# Variants of a nanobody against toxin HigB-2

The target was toxin HigB-2 from Enterobacterales.

Target sequence: MLHFIETPIFERWINDLLTPDEYQKFQAHLLTDPTAGPTISHTGGCRKIRWALPAKGKSGGIRVIYYYLTTDGEIHLLYAYPKSEQENLTDAQKAVMKKFAELIEAAK

Starting nanobody (numbered sequentially, not by an antibody scheme): DVQLVESGGGLVQPGGSLRLSCAASGFTIYDAVMSWFRQAPGKEREFIGAIYDRGGITYYAVSEKGRFTISRDNSKNTLYLQMNSLRPEDTAVYYCAALTAWREGGTHVMAEYWGQGTLVTVSS

Predicted starting complex, target first:
């Protein structure tokens, strides 16, 4: 059974980026295929998924960084940001995301 | 100016209990993933557990089966580690750590912070 776990960081940002209805649709999409977002190199297996908002056009999309812990059926939602603010994670950001992945793996 | 300061370490007998504190400044622990680690002499740093979400869900390393409890007091911006049934192999320097992120002028900043540590010695 799959379920979501939100970091405090993710929880804060997602409320600024999506309405509750839009977030529910995003969650439903990710539940159909937790591997939909490709892995990000040098993050210990974190993934980035792009989520378009049809009503907001090209610049209205967001990016969600998450970690899928397959053994426990957990989708750890780590961070979210508008497409317009950043395209790819920097090396410094990837290092922090790797720390998140390591923490999740150590806890299983 | 982010700072994490651990306290409460000391000498304790086997079977004893100890509560460690980690006072945070420069950020709000409610908005971060807060965790405890330890490092025994000559060993690699070892994860103990973390408070992962705003609801306070805690995760523990498998090896810490029920002896340790992580909690926080958001009004004091302080993270705690309650350690019970202590054993000599629990002797280590205990560290708190924070994983944070924020936006600053359209830039996303992600950071890891560490305290200086507090020594716990378990000896008969």
């Amino acid at each position: 059974m799959l379920h979501f776990i939100e970091t405090p960081i993710f929880e804060r940002w997602i409320n600024d980026l999506l309405t509750p209805d839009e977030y529910q649709k995003f969650q439903a999409h990710l539940l159909t295929d937790p591997t939909a977002g490709p892995t990000i190199s040098h993050t210990g297996g974190c993934r980035k998924i792009r989520w378009a908002l049809p009503a907001k056009g090209k610049s209205g999309g967001i990016r969600v960084i998450y970690y899928y812990l397959t053994t426990d059926g957990e989708i750890h939602l780590l961070y979210a940001y508008p497409k317009s603010e950043q395209e790819n994670l920097t090396d410094a950001q990837k290092a922090v995301m790797k720390k998140f992945a390591e923490l999740i793996e150590a806890a299983k | 100016d982010v700072q994490l300061v651990e306290s409460g370490g000391g000498l304790v007998q086997p079977g004893g209990s100890l509560r460690l504190s980690c006072a945070a400044s420069g950020f709000t622990i409610y908005d971060a993933v807060m965790s405890w680690f330890r490092q025994a002499p000559g060993k690699e740093r070892e994860f103990i557990g973390a408070i992962y979400d705003r609801g306070g869900i805690t995760y523990y390393a498998v090896s810490e089966k029920g002896r340790f409890t992580i909690s926080r007091d958001n009004s004091k911006n302080t993270l705690y580690l309650q350690m019970n049934s202590l054993r000599p192999e629990d002797t280590a320097v205990y560290y708190c750590a924070a994983l944070t992120a924020w936006r600053e002028g359209g830039t996303h900043v992600m950071a890891e912070y560490w305290g200086q540590g507090t020594l716990v010695t378990v000896s008969s």

All structures and all changes in binding described here were predicted by computation, and none was checked by measurement.

## Step 1

Mutating Arg54 to Tyr and Tyr59 to Glu in the binder's CDR2 gave a far poorer predicted binder than the starting design. Arg54 had rested against the target's Pro8 and Glu11, and Tyr59 against its Ile5 and Ala107. The variant could not be placed reliably on the target. A carboxylate probably suits that nonpolar patch less well than a ring, but the two effects could not be separated.

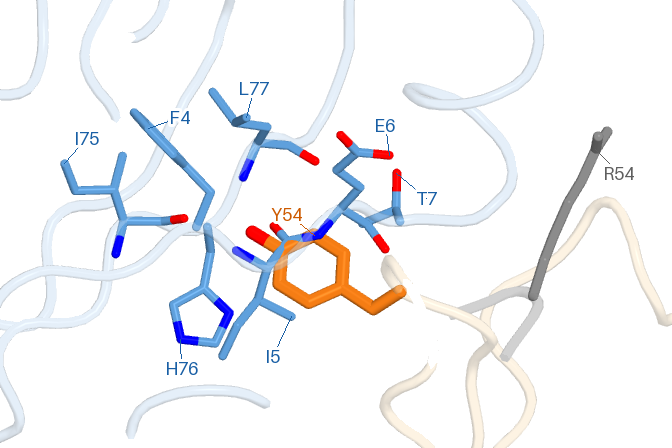
Arg54 to Tyr, with the variant laid onto the earlier pose, showing the old side chain in gray, the new one in orange and target residues, including Ile5, Thr7 and His76, in blue. Only one of the repeated predictions is pictured each time, with dashes for its possible hydrogen bonds; the text goes by what most predictions agree on, which may be fewer bonds.

## Step 2

Asp31 to Lys in CDR1 and Asp53 to Arg in CDR2 were together predicted to be very harmful, so the starting design stood. Asp31 had formed a salt bridge with the target's Arg12, while Asp53 only grazed the surface. No dependable complex emerged. Lysine may have turned the attraction to Arg12 into repulsion, although either mutation could have been responsible.

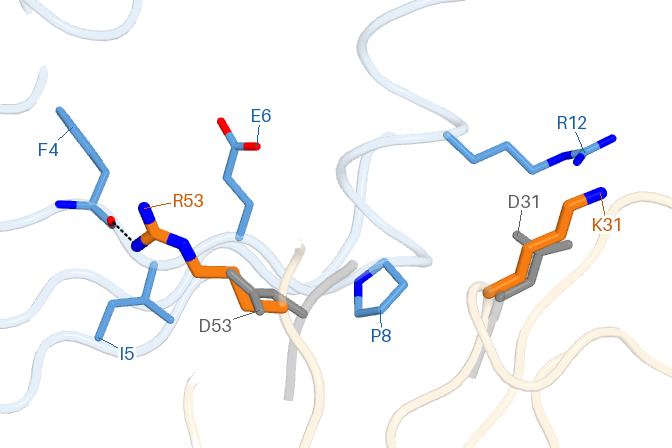
Asp31 to Lys and Asp53 to Arg, with target residues Glu6, Pro8 and Arg12.

## Step 3

With Ile57 to Arg in CDR2 and Met110 to Leu in CDR3, predicted affinity rose. Neither residue at binder position 57 made a lasting contact, and leucine met the same target residues as methionine: Tyr79, Gln93, Val96 and Met97. The contacts therefore did not explain the gain. Both mutations were carried forward in the best design so far.

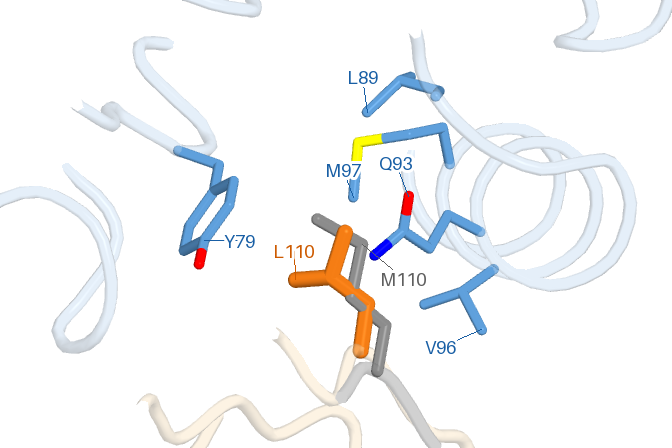
Met110 to Leu, with target residues Tyr79, Gln93, Val96 and Met97.

## Step 4

The CDR3 mutations His108 to Pro and Leu110 to Met produced a poorer predicted binder and were dropped. His108 had hydrogen-bonded to the target's Tyr79, Glu85 and Gln86, with a backbone bond to Gln93. Proline, which cannot donate a hydrogen bond, merely lay against Tyr79 and Glu85. Position 110 kept its partners, making the lost polar contacts the likelier cause.

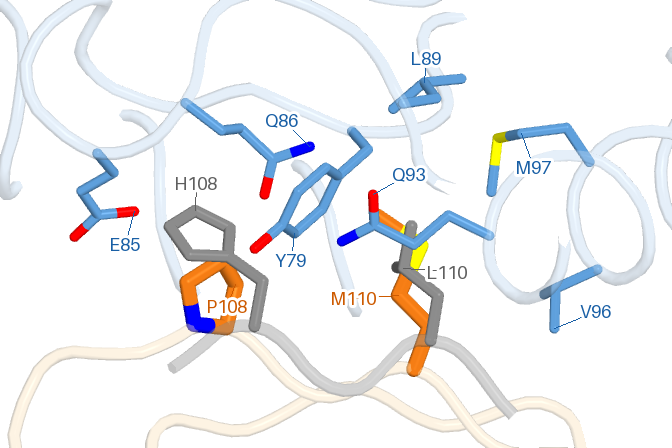
His108 to Pro and Leu110 to Met, with target residues Tyr79, Glu85, Gln86 and Val96.

## Step 5

When Ala101 to Glu was combined with Leu110 to Val in CDR3, predicted affinity fell steeply, and neither was kept. Ala101 had sat against the target's Ile9 and Tyr79, and Leu110 had reached from Tyr79 to the helix bearing Val96. The variant's binding mode was uncertain. Burying a charge in nonpolar surroundings may have been costly, and the shorter valine may have left a gap.

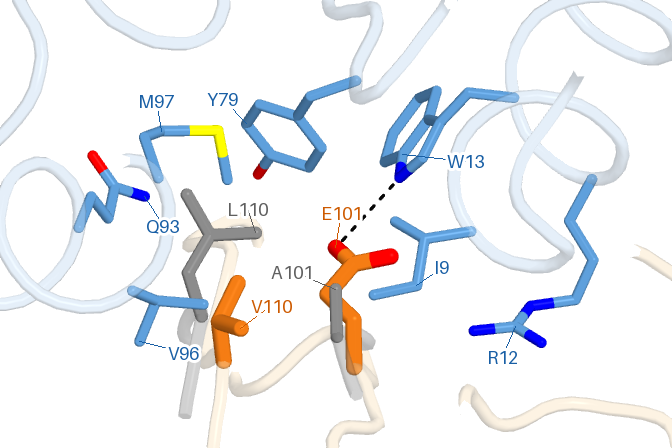
Ala101 to Glu and Leu110 to Val, with target residues Ile9, Trp13, Tyr79 and Val96.

## Step 6

Leu110 to Ile alone gave a far better predicted binder, which became the best design so far. Isoleucine kept the target's Tyr79 and Val96, released Gln93 and Met97, and reached Ile9. Elsewhere, the binder's Tyr52 and Leu99 gained contact with the target's Phe100 and Val96, respectively. The binder's Arg54 formed a salt bridge with the target's Glu11 and no longer lay near the like-charged Arg12, although Arg12 lost its bridge to the binder's Asp31. Leucine and isoleucine are isomers, so the benefit presumably came from shape, with the earlier branch reseating the interface.

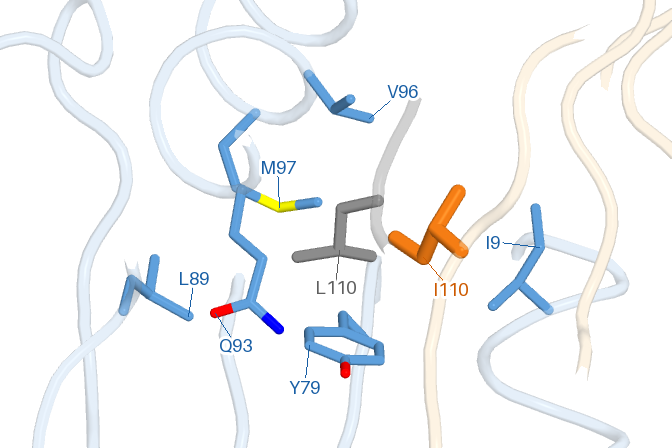
Leu110 to Ile, with target residues Ile9, Tyr79, Val96 and Met97.

## Step 7

Leu99 to Ile in CDR3 was predicted to be harmless but brought no clear gain, so leucine stayed. Both side chains touched the target's Val96 and Phe100, and isoleucine added its Lys99. Gains elsewhere, such as the binder's Val33 meeting the target's Thr7, may have been offset as the binder's Tyr52 and Tyr59 left the target's Leu103.

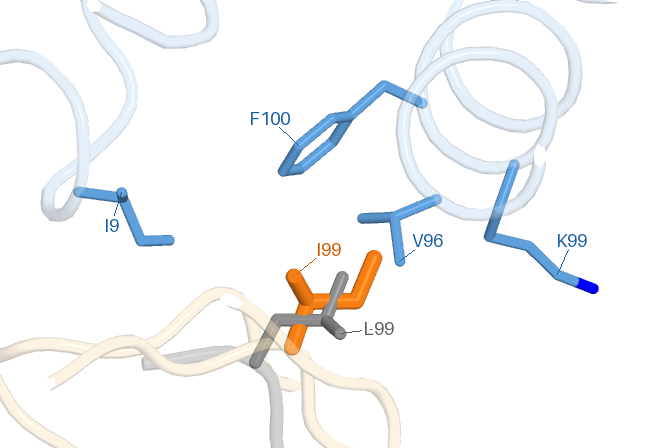
Leu99 to Ile, with target residues Ile9, Val96, Lys99 and Phe100.

## Step 8

Changing Val109 to Ile in CDR3 made predicted affinity fall sharply, and valine was retained. It had made a backbone hydrogen bond to the target's Trp13, whereas isoleucine only brushed Tyr79. The neighboring binder residue His108 also lost its hydrogen bond to the target's Asp16 and its contact with Leu17. The slightly larger side chain seemingly displaced this stretch of the loop.

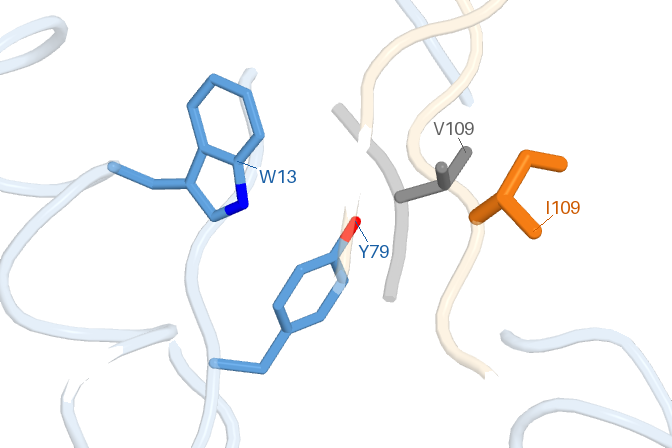
Val109 to Ile, with target residues Trp13 and Tyr79.

## Step 9

Leu99 to Val together with Ile110 to Leu was predicted to be helpful, and this variant became the best design so far. Val99 kept the target's Val96 and Phe100 and added Ile9, which position 110 gave up while holding Tyr79 and Val96. The two binder positions thus appeared to share one hydrophobic patch. This design differed from that of step 3 only at position 99, so valine was favored there when position 110 was leucine.

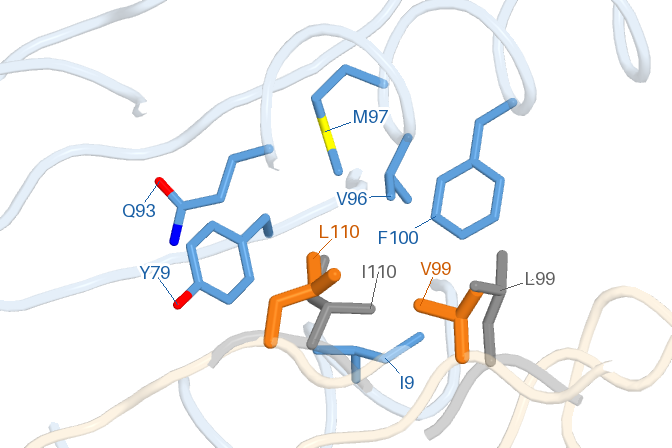
Leu99 to Val and Ile110 to Leu, with target residues Ile9, Tyr79, Val96 and Phe100.

## Step 10

Ala101 to Leu yielded a far poorer predicted binder and was discarded. Like alanine, leucine touched the target's Ile9, Arg12 and Trp13, and it even added a backbone hydrogen bond to Arg12. However, the binder's Arg103, Thr107 and His108 lost their packing against the target's Trp13, Glu85 and Leu17, respectively. The added bulk probably levered the rest of CDR3 out of place.

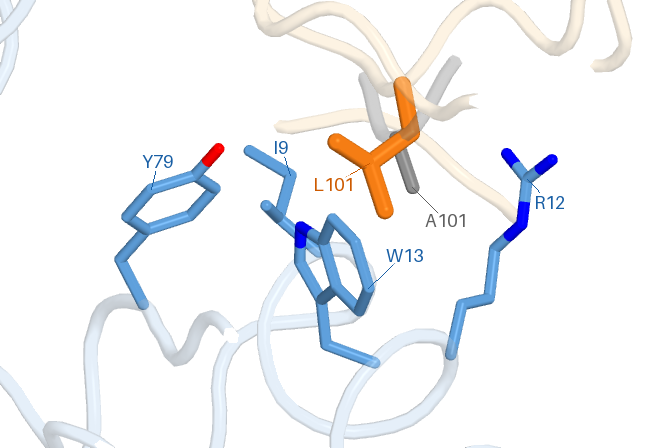
Ala101 to Leu, with target residues Ile9, Arg12, Trp13 and Tyr79.

## Step 11

After the CDR3 mutations Arg103 to Val and Gly106 to Tyr, predicted affinity fell greatly, and both were set aside. Valine still touched the target's Trp13 but could not replace arginine's salt bridge to Asp16. Tyrosine, like glycine, only skimmed the target's Glu85. The lost charge pair, the loss of glycine's backbone freedom, or both may have mattered.

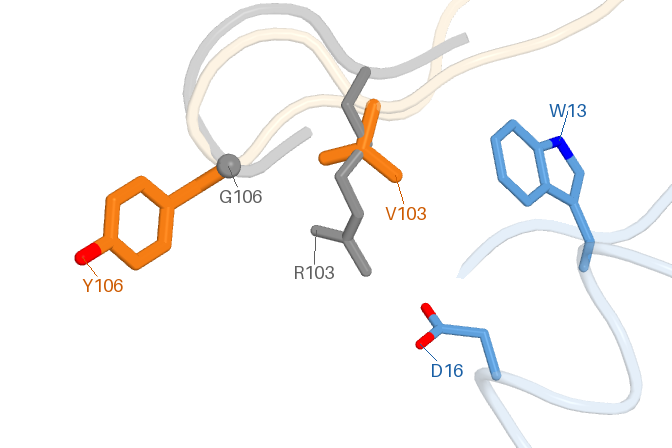
Arg103 to Val and Gly106 to Tyr, with target residues Trp13 and Asp16.

## Step 12

Pairing Asp53 to Ala with Leu110 to Phe was predicted to be very harmful, leaving the best design so far unchanged. Asp53 had made only glancing contact, while Leu110 had fitted against the target's Tyr79 and Val96. A rigid ring may have been too large for that space, but without a trustworthy model of the complex this remained conjecture.

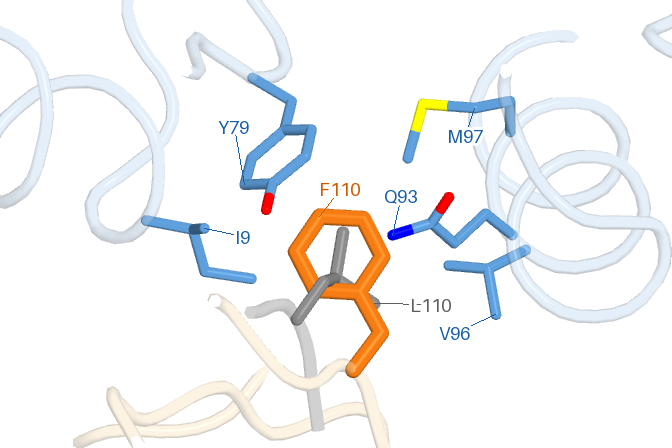
Leu110 to Phe, with target residues Ile9, Tyr79 and Val96.

## Step 13

His108 to Ile made a far poorer predicted binder and was not kept. Histidine had nestled among the target's Trp13, Leu17, Pro82 and Glu85, hydrogen-bonding to Asp16 and Glu85, with backbone bonds to Tyr79 and Glu85. Isoleucine offered only packing against Trp13 and Tyr79, and the binder's Ala101 came away from the target's Ile9, Arg12 and Trp13. An aliphatic side chain apparently could not replace a polar ring between acidic residues.

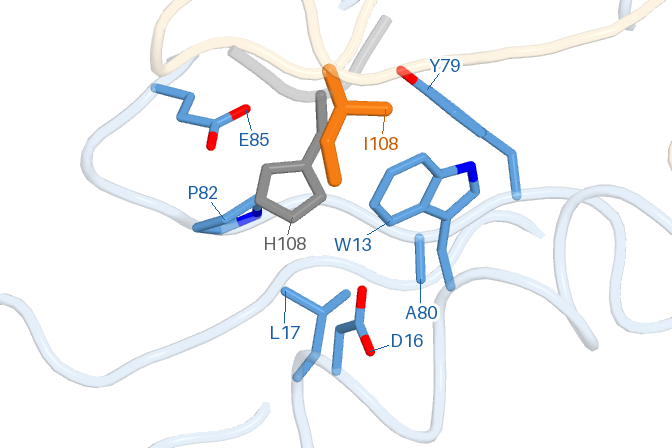
His108 to Ile, with target residues Trp13, Asp16, Leu17, Pro82 and Glu85.

## Step 14

With Tyr52 to Leu in CDR2 and Ala101 to Trp, predicted affinity fell a long way, and the pair was rejected. Tyr52 had lain against the target's Ile5, Thr7, His76 and Ile104 and hydrogen-bonded to His76. The variant found no convincing orientation. Leucine lacks tyrosine's ring and hydroxyl, and tryptophan probably crowded position 101, so either could have contributed.

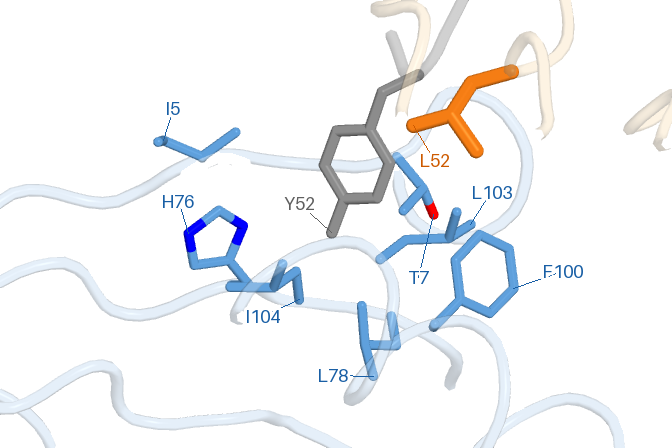
Tyr52 to Leu, with target residues Ile5, Thr7, His76 and Ile104.

## Step 15

His108 to Pro, this time alone, was predicted to be very harmful, and histidine stayed. Proline touched the target's Trp13 and had a backbone hydrogen bond to Gln93, but histidine's bonds to Asp16, Tyr79 and Glu85 vanished. A new salt bridge from the binder's Arg103 to the target's Glu85 evidently did not compensate. This supported the reading of step 4.

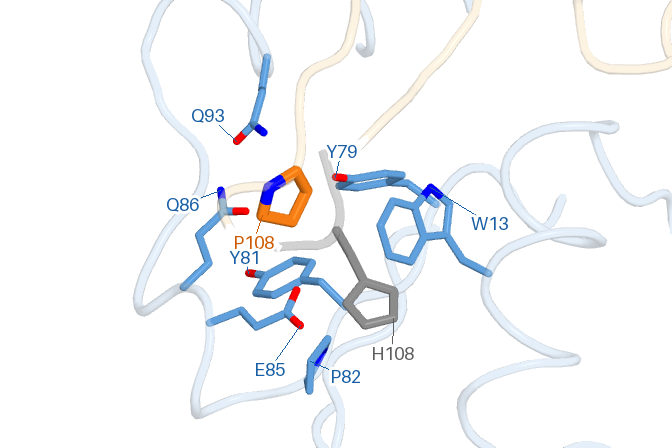
His108 to Pro, with target residues Trp13, Tyr79, Glu85 and Gln93.

## Step 16

Asp53 to Lys with Ala101 to Phe gave a far poorer predicted binder, and neither went forward. Asp53 had lain at the fringe of the interface, whereas Ala101 had sat directly against the target's Ile9, Arg12 and Trp13. The new contacts could not be assigned reliably. Crowding at position 101 would agree with step 10, though the charge reversal could not be excluded.

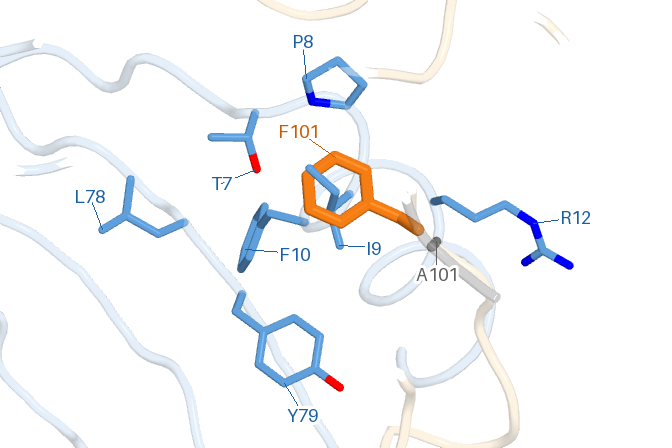
Ala101 to Phe, with the variant laid onto the earlier pose, beside target residues Ile9, Arg12 and Tyr79.

## Step 17

Val99 to Leu and His108 to Tyr were jointly predicted to be very harmful and were dropped. Leucine held the target's Phe100 but exchanged Ile9 and Val96 for its Lys99. Tyrosine lay against the target's Trp13, Tyr79 and Glu85 without histidine's hydrogen bonds, and the binder's Arg54 lost its salt bridge to the target's Glu11. Both mutations plausibly contributed.

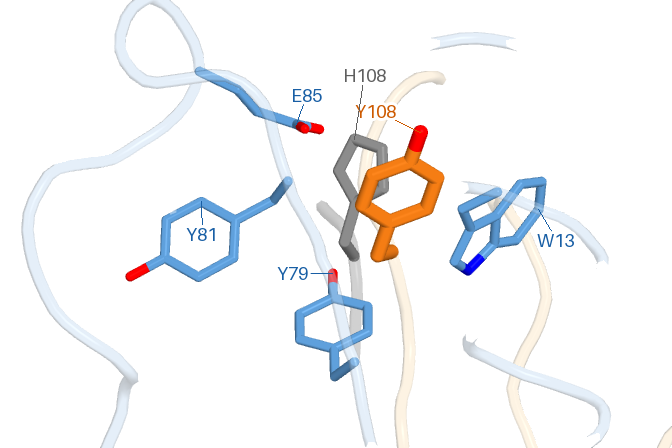
His108 to Tyr, with the old binder laid onto the new pose, beside target residues Trp13, Tyr79, Tyr81 and Glu85.

## Step 18

Following Arg57 to Val and Val99 to Leu, predicted affinity fell steeply, so neither was kept. Arg57 had by now come to rest on the target's Ile5, a contact that valine lacked. Leucine retained the target's Phe100 but lost Ile9 and Val96, and the salt bridge between the binder's Arg103 and the target's Asp16 disappeared. This fitted a preference for Val99, without isolating the role of Arg57.

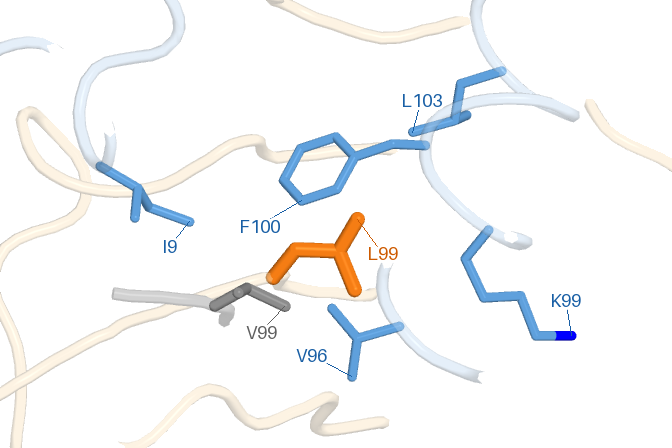
Val99 to Leu, with target residues Ile9, Val96 and Phe100.

## The final design

The best design overall was that of step 9, a far better predicted binder than the start. It carried Ile57 to Arg, Leu99 to Val and Met110 to Leu, and its interface was modeled with confidence.

Final sequence: DVQLVESGGGLVQPGGSLRLSCAASGFTIYDAVMSWFRQAPGKEREFIGAIYDRGGRTYYAVSEKGRFTISRDNSKNTLYLQMNSLRPEDTAVYYCAAVTAWREGGTHVLAEYWGQGTLVTVSS

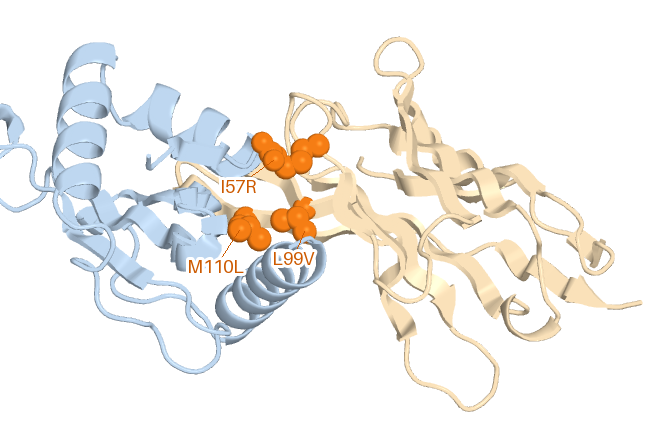
The whole final complex, with the target in pale blue, the binder in pale orange and the side chains that differ from the start as orange spheres.

## What the predictions favored

In CDR3, the predictions favored branched aliphatic side chains at binder positions 99 and 110, covering the target's Ile9, Tyr79, Val96 and Phe100. These were best considered as a pair: Leu99 did well with Ile110, and Val99 with Leu110 did better still. Position 101 called for a small residue such as alanine against the target helix bearing Arg12 and Trp13. Histidine was preferred at 108, where it hydrogen-bonded to the target's Asp16 and Glu85, and valine at 109.

In CDR2, Tyr52 and Tyr59 supplied aromatic surfaces around the target's Ile104. The binder's Arg54, Arg103 and Glu112 formed salt bridges with the target's Glu11, Asp16 and Lys99, respectively. None of these binder residues was mutated alone, so their individual importance was less certain.

The predictions argued against enlarging positions 101 or 109 and against replacing His108. On the weaker evidence of paired mutations, they also disfavored valine or phenylalanine at 110, replacing Tyr52 or Tyr59, and removing or reversing the binder's charges at 31, 53, 54 and 103.